# Side-chain substitutions in a minibinder against a chemoreceptor zinc-binding domain

The target was a chemoreceptor zinc-binding domain-containing protein from Burkholderiales, possibly a single domain of it: MGFFSRFFGTGDRADKKRPAQPDADAGAEEMGLDSRLAAQILAEIDIDTAIAAHENWKLRLLNYLDGKSDEDLRPEVICEDGRCDLGKWLHGPGRERLGKYPAFTVLVAQHKYFHVQASTVVAQAQSGNEAEARRVLNGSYRLASNQVVLMLKALKKGLGVR

The starting design was a helical minibinder of 72 residues: QISWDALDKEFFELNIKAIKELAKLGDEESKEMLREMQEEYEEMYEELKEEDFELADLLFVFIELVRKFLKQ

Backbone model:
């Protein structure tokens, strides 16, 4: 029921007047818990840096396909979503803070899908399938990237960051 | 109709769920997020509709779903 509650911070103004929460530890302390939770998350991860890092992947992949990069990109490493800073947070502290919210589960799955698509671009290029690599980059990879970035922006708004 | 491996299908279903949940919130911020998603999906659809029919079909489903919710 609270899928997008405080995770998105999207103006649950209709819920603001509920002083008591039945299953919460302190029934009336919805606002204090949310402020403390937000402070913990902002101390653990820089969401703007995570967004920028994931937006920069498109440039990295494009340069790789164009022969303008000397990076040793490895599909088997790229597909492991737990290696990047966002992935470490999602599978560690983020899960502890937000794991009960369905929107968090969606973000985790979209982030995994993102890494699988990035891995696929590189794997296709290394197999000599440049046209397929570019099709993935401009198709399912682009969709995955847009979704991760959108959800991170929604998280940022939910935490009250300008 | 769309041939997806298990990961692609999970991603599709989760995106549908995210759209429906944003629509349930119904506030202006959630509607703005849905409008941004719709615009991005429409752009992708126009670019992909002759190059990747399976993804274009998926994008069309997302576009129609968002349009329905934004109409109330």
């Amino acid at each position: 029921m609270g899928f997008f509650s405080r995770f998105f911070g999207t103006g649950d103004r209709a819920d603001k007047k509920r002083p008591a929460q039945p299953d919460a530890d302190a029934g009336a302390e919805e606002m204090g818990l949310d402020s403390r939770l937000a402070a913990q998350i902002l101390a653990e991860i820089d969401i703007d840096t995570a967004i920028a890092a994931h937006e920069n992947w498109k440039l990295r992949l494009l340069n790789y396909l164009d022969g303008k990069s000397d990076e040793d990109l490895r599909p088997e490493v790229i597909c492991e979503d737990g290696r990047c800073d966002l992935g470490k947070w999602l599978h560690g502290p983020g899960r502890e803070r937000l794991g009960k919210y369905p929107a968090f589960t969606v973000l985790v799955a979209q982030h995994k899908y993102f890494h699988v698509q990035a891995s696929t671009v590189v794997a296709q290029a290394q197999s000599g399938n440049e046209a397929e690599a570019r099709r993935v980059l401009n198709g399912s990879y682009r969709l995955a990237s847009n979704q991760v970035v959108l959800m991170l922006k929604a998280l940022k708004k939910g935490l009250g960051v300008r | 109709q769309i041939s997806w491996d298990a990961l692609d299908k999970e991603f599709f279903e989760l995106n549908i769920k995210a759209i429906k949940e944003l629509a349930k919130l119904g506030d202006e911020e959630s509607k703005e997020m849905l409008r941004e998603m719709q615009e991005e999906y429409e752009e992708m659809y126009e670019e992909l509709k002759e190059e990747d029919f399976e993804l274009a079909d998926l994008l069309f489903v997302f576009i129609e779903l968002v349009r329905k919710f934004l109409k109330q």

The site had a helical face, running from target Val106 through Tyr113 and from Arg135 through Ala154, and a phenylalanine-rich N-terminal loop. The binder's first helix lay against target Tyr113, Gln110 and Gln147 and reached the loop. Its second helix covered target Leu143 and Leu150 and formed salt bridges with Arg142, while its third touched Gly139.

All structures and binding outcomes here were computed, and none was checked by experiment. Each variant was compared with its parent, the best design up to that point.

## Phe11→Gln

Phe11→Gln was predicted to be neutral. In the binder's first helix, Phe11 had packed against target Gln110, Tyr113, Leu143, Ala144 and Gln147; glutamine kept only Leu143 and Ala144. The pose shifted, and binder Asn15 lost its hydrogen bond to target Gln147. New packing by binder Leu14 and Asn15 may have compensated. The parent was retained.

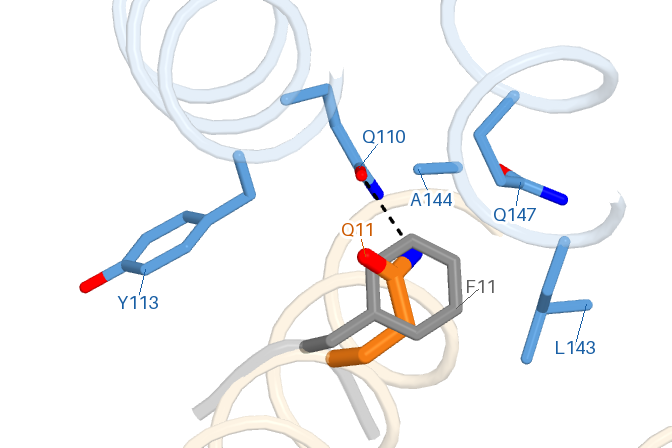
Phe11→Gln near target Gln110, Tyr113 and Leu143, with the old binder laid onto the new pose (old side chain gray, new one orange, target residues blue). Each close-up shows one of several predicted models, with close polar atoms joined by dashes; a bond that most other predictions lack is treated as absent in the text.

## Asp27→Thr/Glu29→Gln

With Asp27→Thr/Glu29→Gln, predicted affinity was lower, and no reliable pose emerged. Binder Asp27, in a loop, had made no lasting target contact, and Glu29, in the second helix, had only grazed target Lys157. Removing two negative charges may have weakened attraction to nearby basic residues, but such sparse contacts explained little.

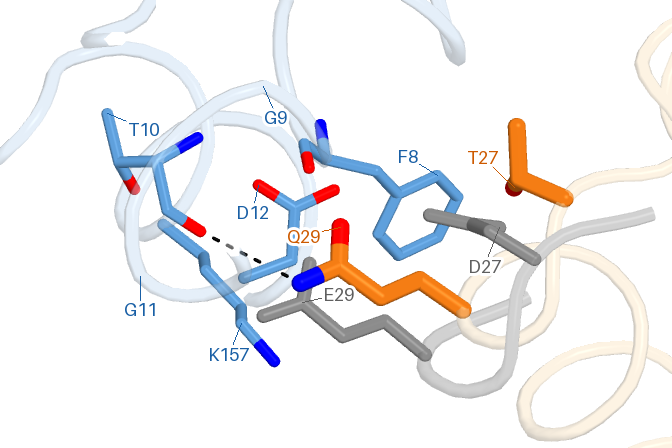
Asp27→Thr/Glu29→Gln with target Phe8 through Asp12 and Lys157.

## Gln1→Asn/Phe11→Gln

Gln1→Asn/Phe11→Gln left computed binding about level, and the parent stayed. Neither amide at the binder's N-terminus held on to the target. Gln11 this time packed against target Ala109 and Tyr113 in a shifted pose that again lacked the hydrogen bond from binder Asn15 to target Gln147. Binder Leu22 and Leu25 picked up target Phe7 and Arg6, respectively, perhaps offsetting the loss.

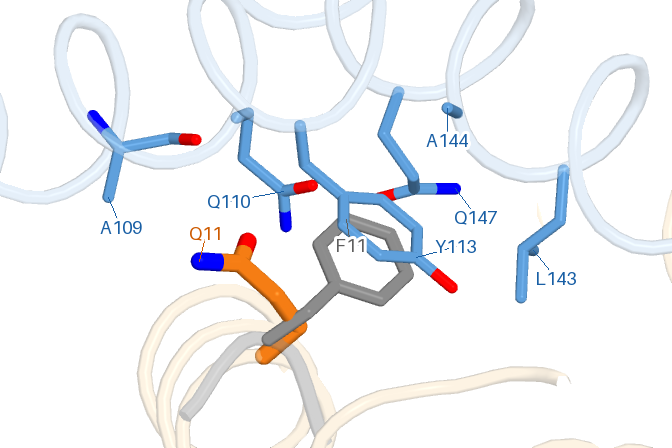
Phe11→Gln with target Ala109, Gln110, Tyr113 and Leu143.

## Glu21→Gln

Glu21→Gln made little difference to predicted affinity and was not kept. The first-helix glutamate had lain against target Phe3 and Phe4, whereas the uncharged amide hydrogen-bonded to Thr10. As the pose shifted, binder Leu22 and Leu25 met target Phe7. The target's loop seemed to offer several comparable arrangements.

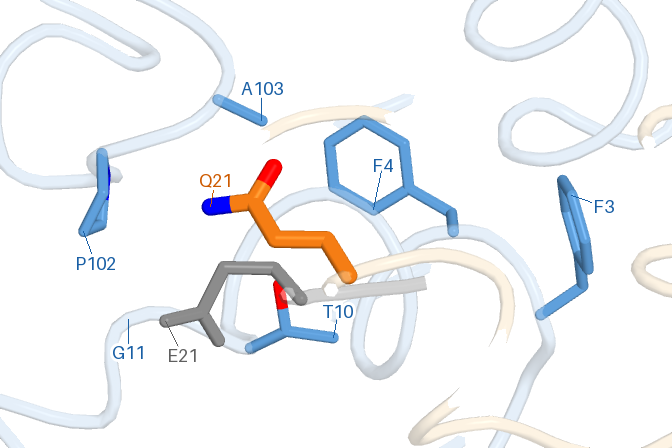
Glu21→Gln with target Phe3, Phe4, Thr10 and Gly11.

## Lys17→Pro/Glu29→Met

Computed binding fell steeply with Lys17→Pro/Glu29→Met, and the complex could not be modelled with confidence. Binder Lys17 had packed against target Phe3 from within the first helix. Proline lacks the backbone NH that a helix needs, making distortion a likely cause. Methionine also removed the charge near target Lys157, however, and the two effects were not separated.

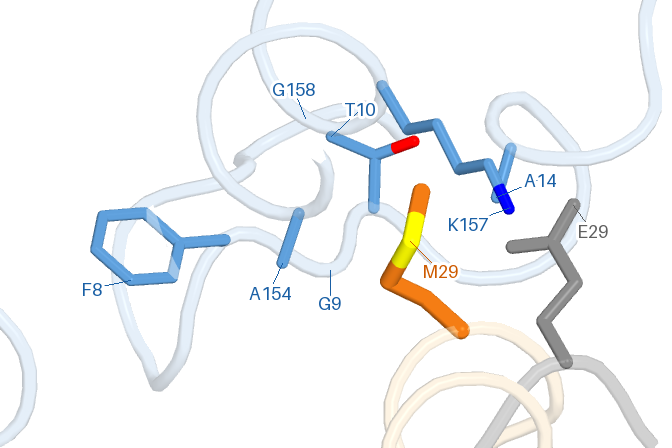
Glu29→Met with target Phe8, Ala154 and Lys157.

## Leu7→Phe/Asn15→Asp

The Leu7→Phe/Asn15→Asp variant was less likely to bind, by the model, and had no dependable pose. Binder Leu7 had rested on target Tyr113 and Val116, and Asn15 had hydrogen-bonded to target Gln110 and Gln147. Aspartate cannot donate hydrogen bonds as an amide does, and its charge is costly to bury. That could account for the decline, although the bulkier phenylalanine might have contributed.

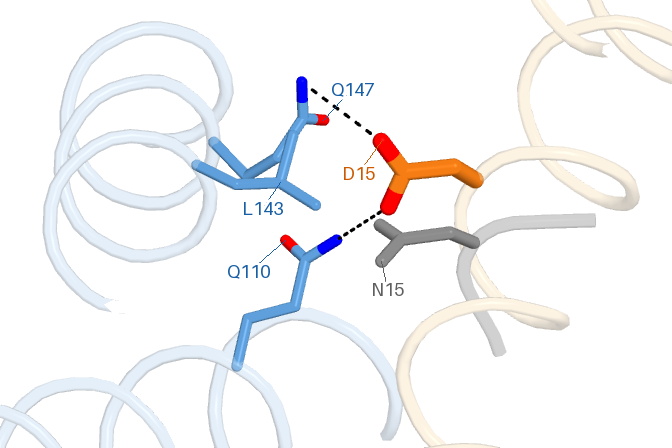
Asn15→Asp with target Gln110, Leu143 and Gln147.

## Phe11→Gln/Ala18→Leu

Phe11→Gln/Ala18→Leu was predicted to be beneficial, and this variant became the parent. Binder Ala18 had scarcely reached target Phe3, Phe4 and Val106; leucine extended from the first helix to pack against Phe7 and Met151. In the shifted pose, binder Gln11 hydrogen-bonded to target Gln110 and packed on Tyr113, while binder Leu22 and Leu25 engaged target Phe7. Because Gln11 alone had been neutral, the added hydrophobic bulk at position 18 was the probable source of the gain, alone or in concert with glutamine.

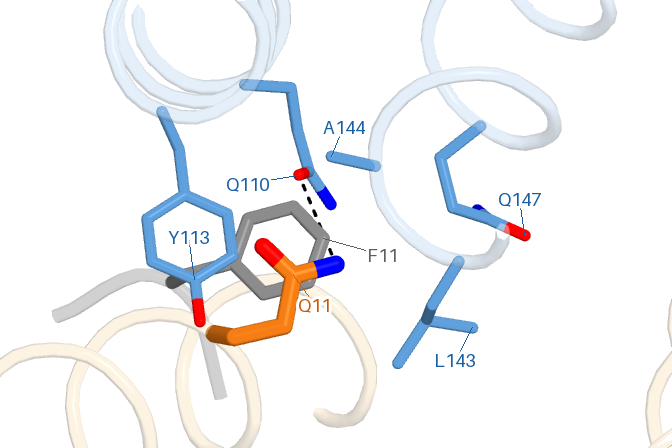
Phe11→Gln with target Gln110, Tyr113, Leu143 and Gln147.

## Leu22→Ile

Predicted affinity was essentially unchanged by Leu22→Ile. Binder Leu22, late in the first helix, had packed against target Phe3 and Phe7, and isoleucine kept Phe7. A differently branched hydrocarbon apparently served as well, and leucine remained.

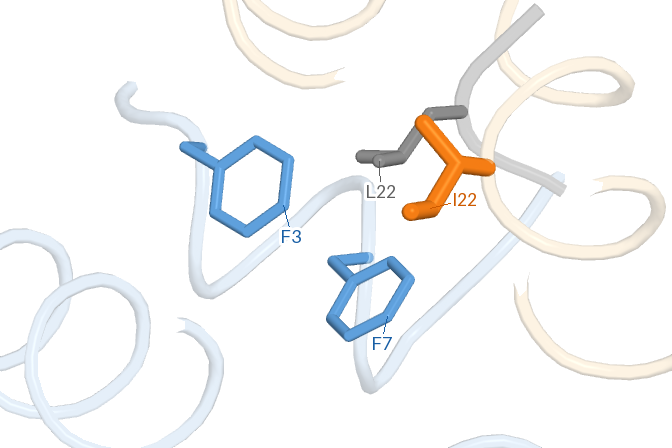
Leu22→Ile with target Phe3 and Phe7.

## Leu22→Lys

Leu22→Lys was predicted to be strongly deleterious, leaving no credible pose. Lysine put a charged group where leucine had met target Phe3 and Phe7. Together with the tolerance of isoleucine, this suggested that the position needed nonpolar character more than an exact shape.

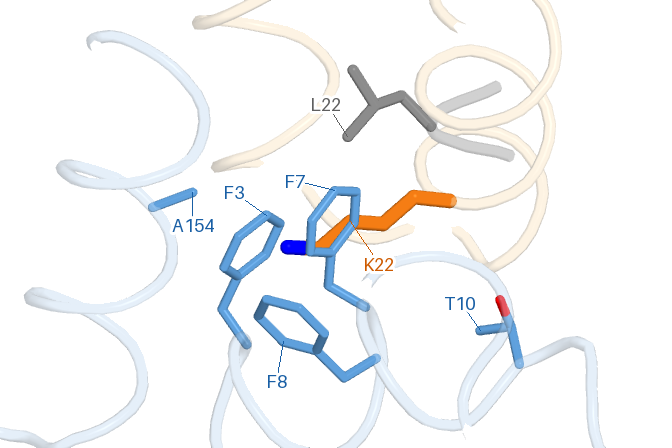
Leu22→Lys laid onto the parent's pose, with target Phe3, Phe7 and Phe8.

## Leu55→Phe

Leu55→Phe raised predicted affinity and was carried forward. From the binder's third helix, leucine had touched only target Gly139; the ring also covered Ser140 and Leu143. Glycine leaves a helix surface open, which probably suited a broad, flat side chain.

Binder Leu48 gained packing on target Asn138, and the backbone of binder Leu7 formed a hydrogen bond with target Tyr113. Binder Gln11 exchanged its hydrogen bond to target Gln110 for one to the Ser140 backbone, while binder Leu14 lost target Val106.

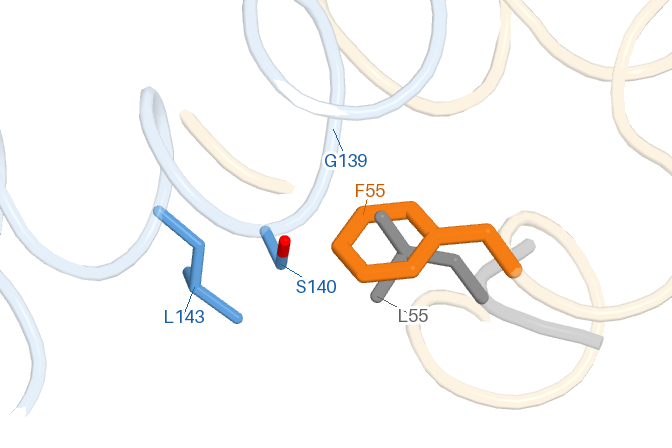
Leu55→Phe with target Gly139, Ser140 and Leu143.

## Leu7→Tyr/Gln11→Asn

The pair Leu7→Tyr/Gln11→Asn was neutral in the prediction and was not adopted. Binder Tyr7 spread over target Lys112, Tyr113 and Val116, but lacked the backbone hydrogen bond that Leu7 had made. The shorter Asn11 kept target Tyr113 and gave up Ser140 and Leu143. Wider packing at one position may have balanced reduced reach at the other.

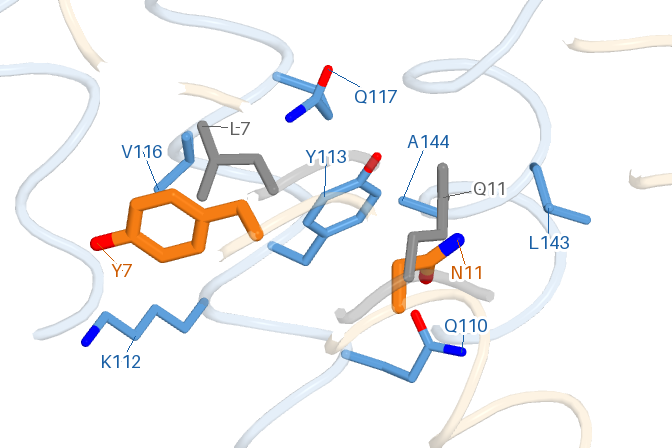
Leu7→Tyr/Gln11→Asn with target Lys112, Tyr113, Val116 and Leu143.

## Leu48→Asn

Leu48→Asn made the design far less likely to bind, by the model, and its placement became uncertain. Binder Leu48, in the second helix, had packed only against target Asn138, a modest contact for so large an effect. Asparagine is polar and a poor helix former, so it may also have unsettled the binder's own fold.

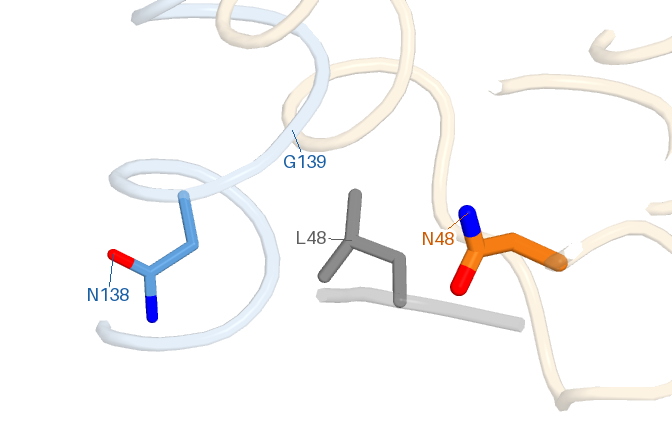
Leu48→Asn laid onto the parent's pose, with target Asn138 and Gly139.

## Asp27→Trp

Computed binding went down with Asp27→Trp. The binder's loop aspartate had no persistent partner, whereas tryptophan packed against target Arg6, so the contacts did not explain the decline. Both variants that replaced Asp27 fared worse, hinting that its charge or its fit to the loop's conformation mattered.

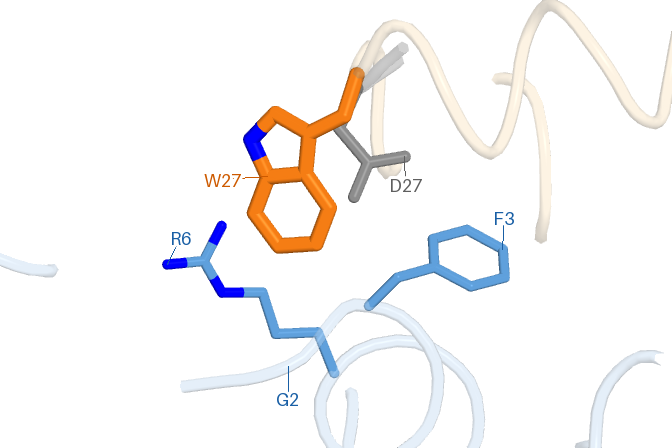
Asp27→Trp with target Gly2, Phe3 and Arg6.

## Leu14→Val/Glu40→Lys

For Leu14→Val/Glu40→Lys, predicted affinity was much lower. Binder Leu14 had packed on target Ala109 and Gln110, and Glu40, in the second helix, on Asn146. The variant took a different pose, with Val14 against target Gln147 and Lys40 against Pro102 and Thr105, hydrogen-bonded to the Gly99 backbone. Valine's shorter reach or a positive charge near target Arg142 could have disfavored the original arrangement.

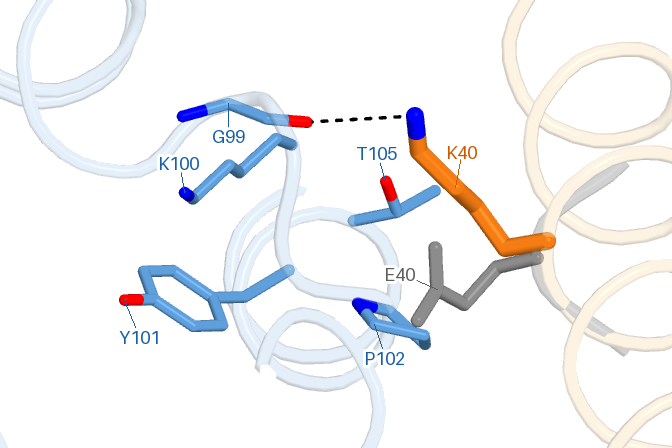
Glu40→Lys with target Gly99, Pro102 and Thr105, the old binder laid onto the new pose.

## Leu14→Lys/Phe55→Gly

Leu14→Lys/Phe55→Gly sent computed binding sharply down. Binder Lys14 kept target Ala109 but lost Gln110, and Gly55 retained none of the ring's packing on target Gly139, Ser140 and Leu143. The pose shifted and binder Gln11 lost its hold on target Ser140 and Leu143. A new salt bridge from binder Glu29 to target Arg6 did not make up the difference. Losing the ring was a plausible cause, though lysine's share was unknown.

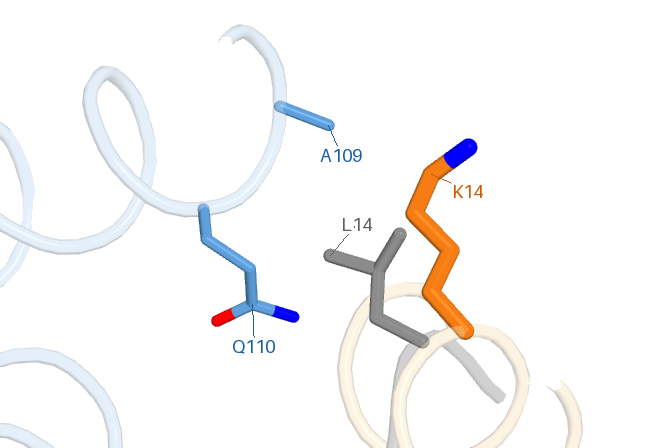
Leu14→Lys with target Ala109 and Gln110.

## Leu14→Met/Glu40→Asn

By the model, Leu14→Met/Glu40→Asn was more likely to bind, and it replaced the parent. Binder Met14 kept target Ala109 and traded Gln110 for Val106, a nonpolar patch suited to a long, flexible side chain. Asn40 packed against target Asn146 as glutamate had, but without a charge. Binder Leu22 and Leu25 also gained target Phe8. Neither substitution was tried alone, so the credit could not be assigned.

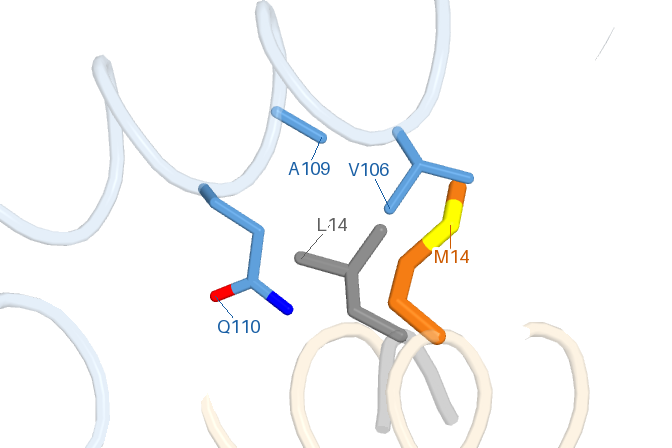
Leu14→Met with target Val106, Ala109 and Gln110.

## Leu25→Ile

The predicted effect of Leu25→Ile was negligible, so leucine was kept. At the end of the binder's first helix, both isomers packed against target Ser5, Phe8 and Gly9. As at position 22, the loop appeared indifferent to branching.

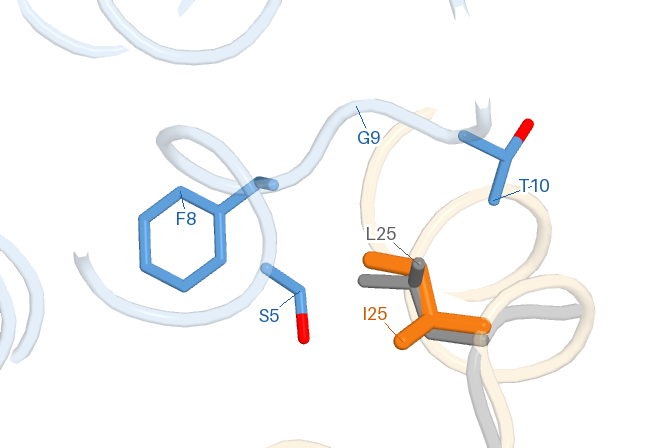
Leu25→Ile with target Ser5, Phe8 and Gly9.

## Glu21→Gln/Glu36→Ile

Glu21→Gln/Glu36→Ile was highly deleterious in the model, which found no convincing pose. Binder Glu21 had only brushed target Phe8 and Gly9, while Glu36, in the second helix, had packed against target Leu150. Gln21 had been neutral in an earlier parent, which cast suspicion on Ile36 or on the combined loss of negative charge. The contacts alone did not settle it.

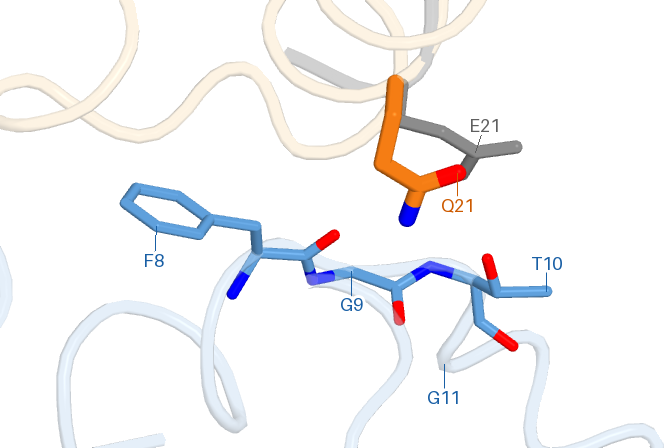
Glu21→Gln laid onto the parent's pose, with target Phe8, Gly9 and Thr10.

## The resulting design

The best design carried Phe11→Gln/Leu14→Met/Ala18→Leu/Glu40→Asn/Leu55→Phe. Its interface was modelled with confidence, and its predicted affinity was far higher than at the start.

Its sequence was: QISWDALDKEQFEMNIKLIKELAKLGDEESKEMLREMQENYEEMYEELKEEDFEFADLLFVFIELVRKFLKQ

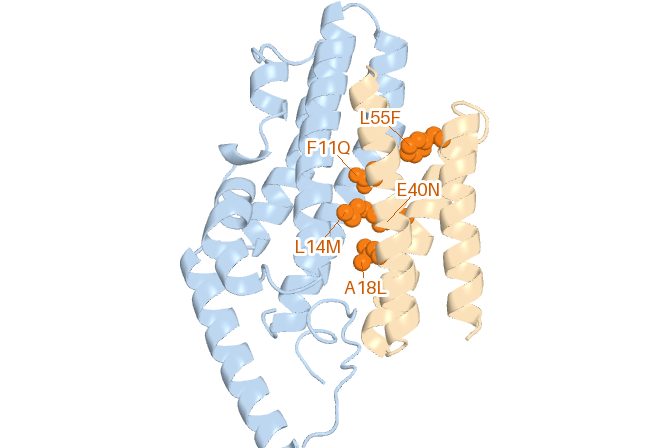
The whole final complex, with the target pale blue, the binder pale orange and side chains that differ from the start as orange spheres.

## What the target wanted from a binder

The predictions favored hydrophobic coverage at both ends of the site. One end took an aromatic ring at binder position 55, over target Gly139, Ser140 and Leu143, with Leu48 against target Asn138. The other took leucine at binder position 18, against target Met151, and leucine or isoleucine at 22 or 25, against the phenylalanine-rich loop. Between them, binder Met14 on target Val106 and Ala109 was favored in combination with an uncharged Asn40, while position 11 accepted either a ring or an amide beside target Tyr113.

Binder Leu7 on target Tyr113 and Val116, and Asn15 hydrogen-bonded to Gln147, were retained. Other contacts went untested: binder Asp8 with target Tyr113, Met33 and Met37 with Leu150, Tyr41 and Met44 with Leu143, and the salt bridges from Glu43 and Glu47 to Arg142.

The predictions argued most directly against lysine at binder position 22, asparagine at 48 and tryptophan at 27. Paired substitutions added more tentative warnings against proline within the first helix, aspartate at 15, valine or lysine at 14, lysine at 40, glycine at 55, and loss of the acidic residues at 29 and 36.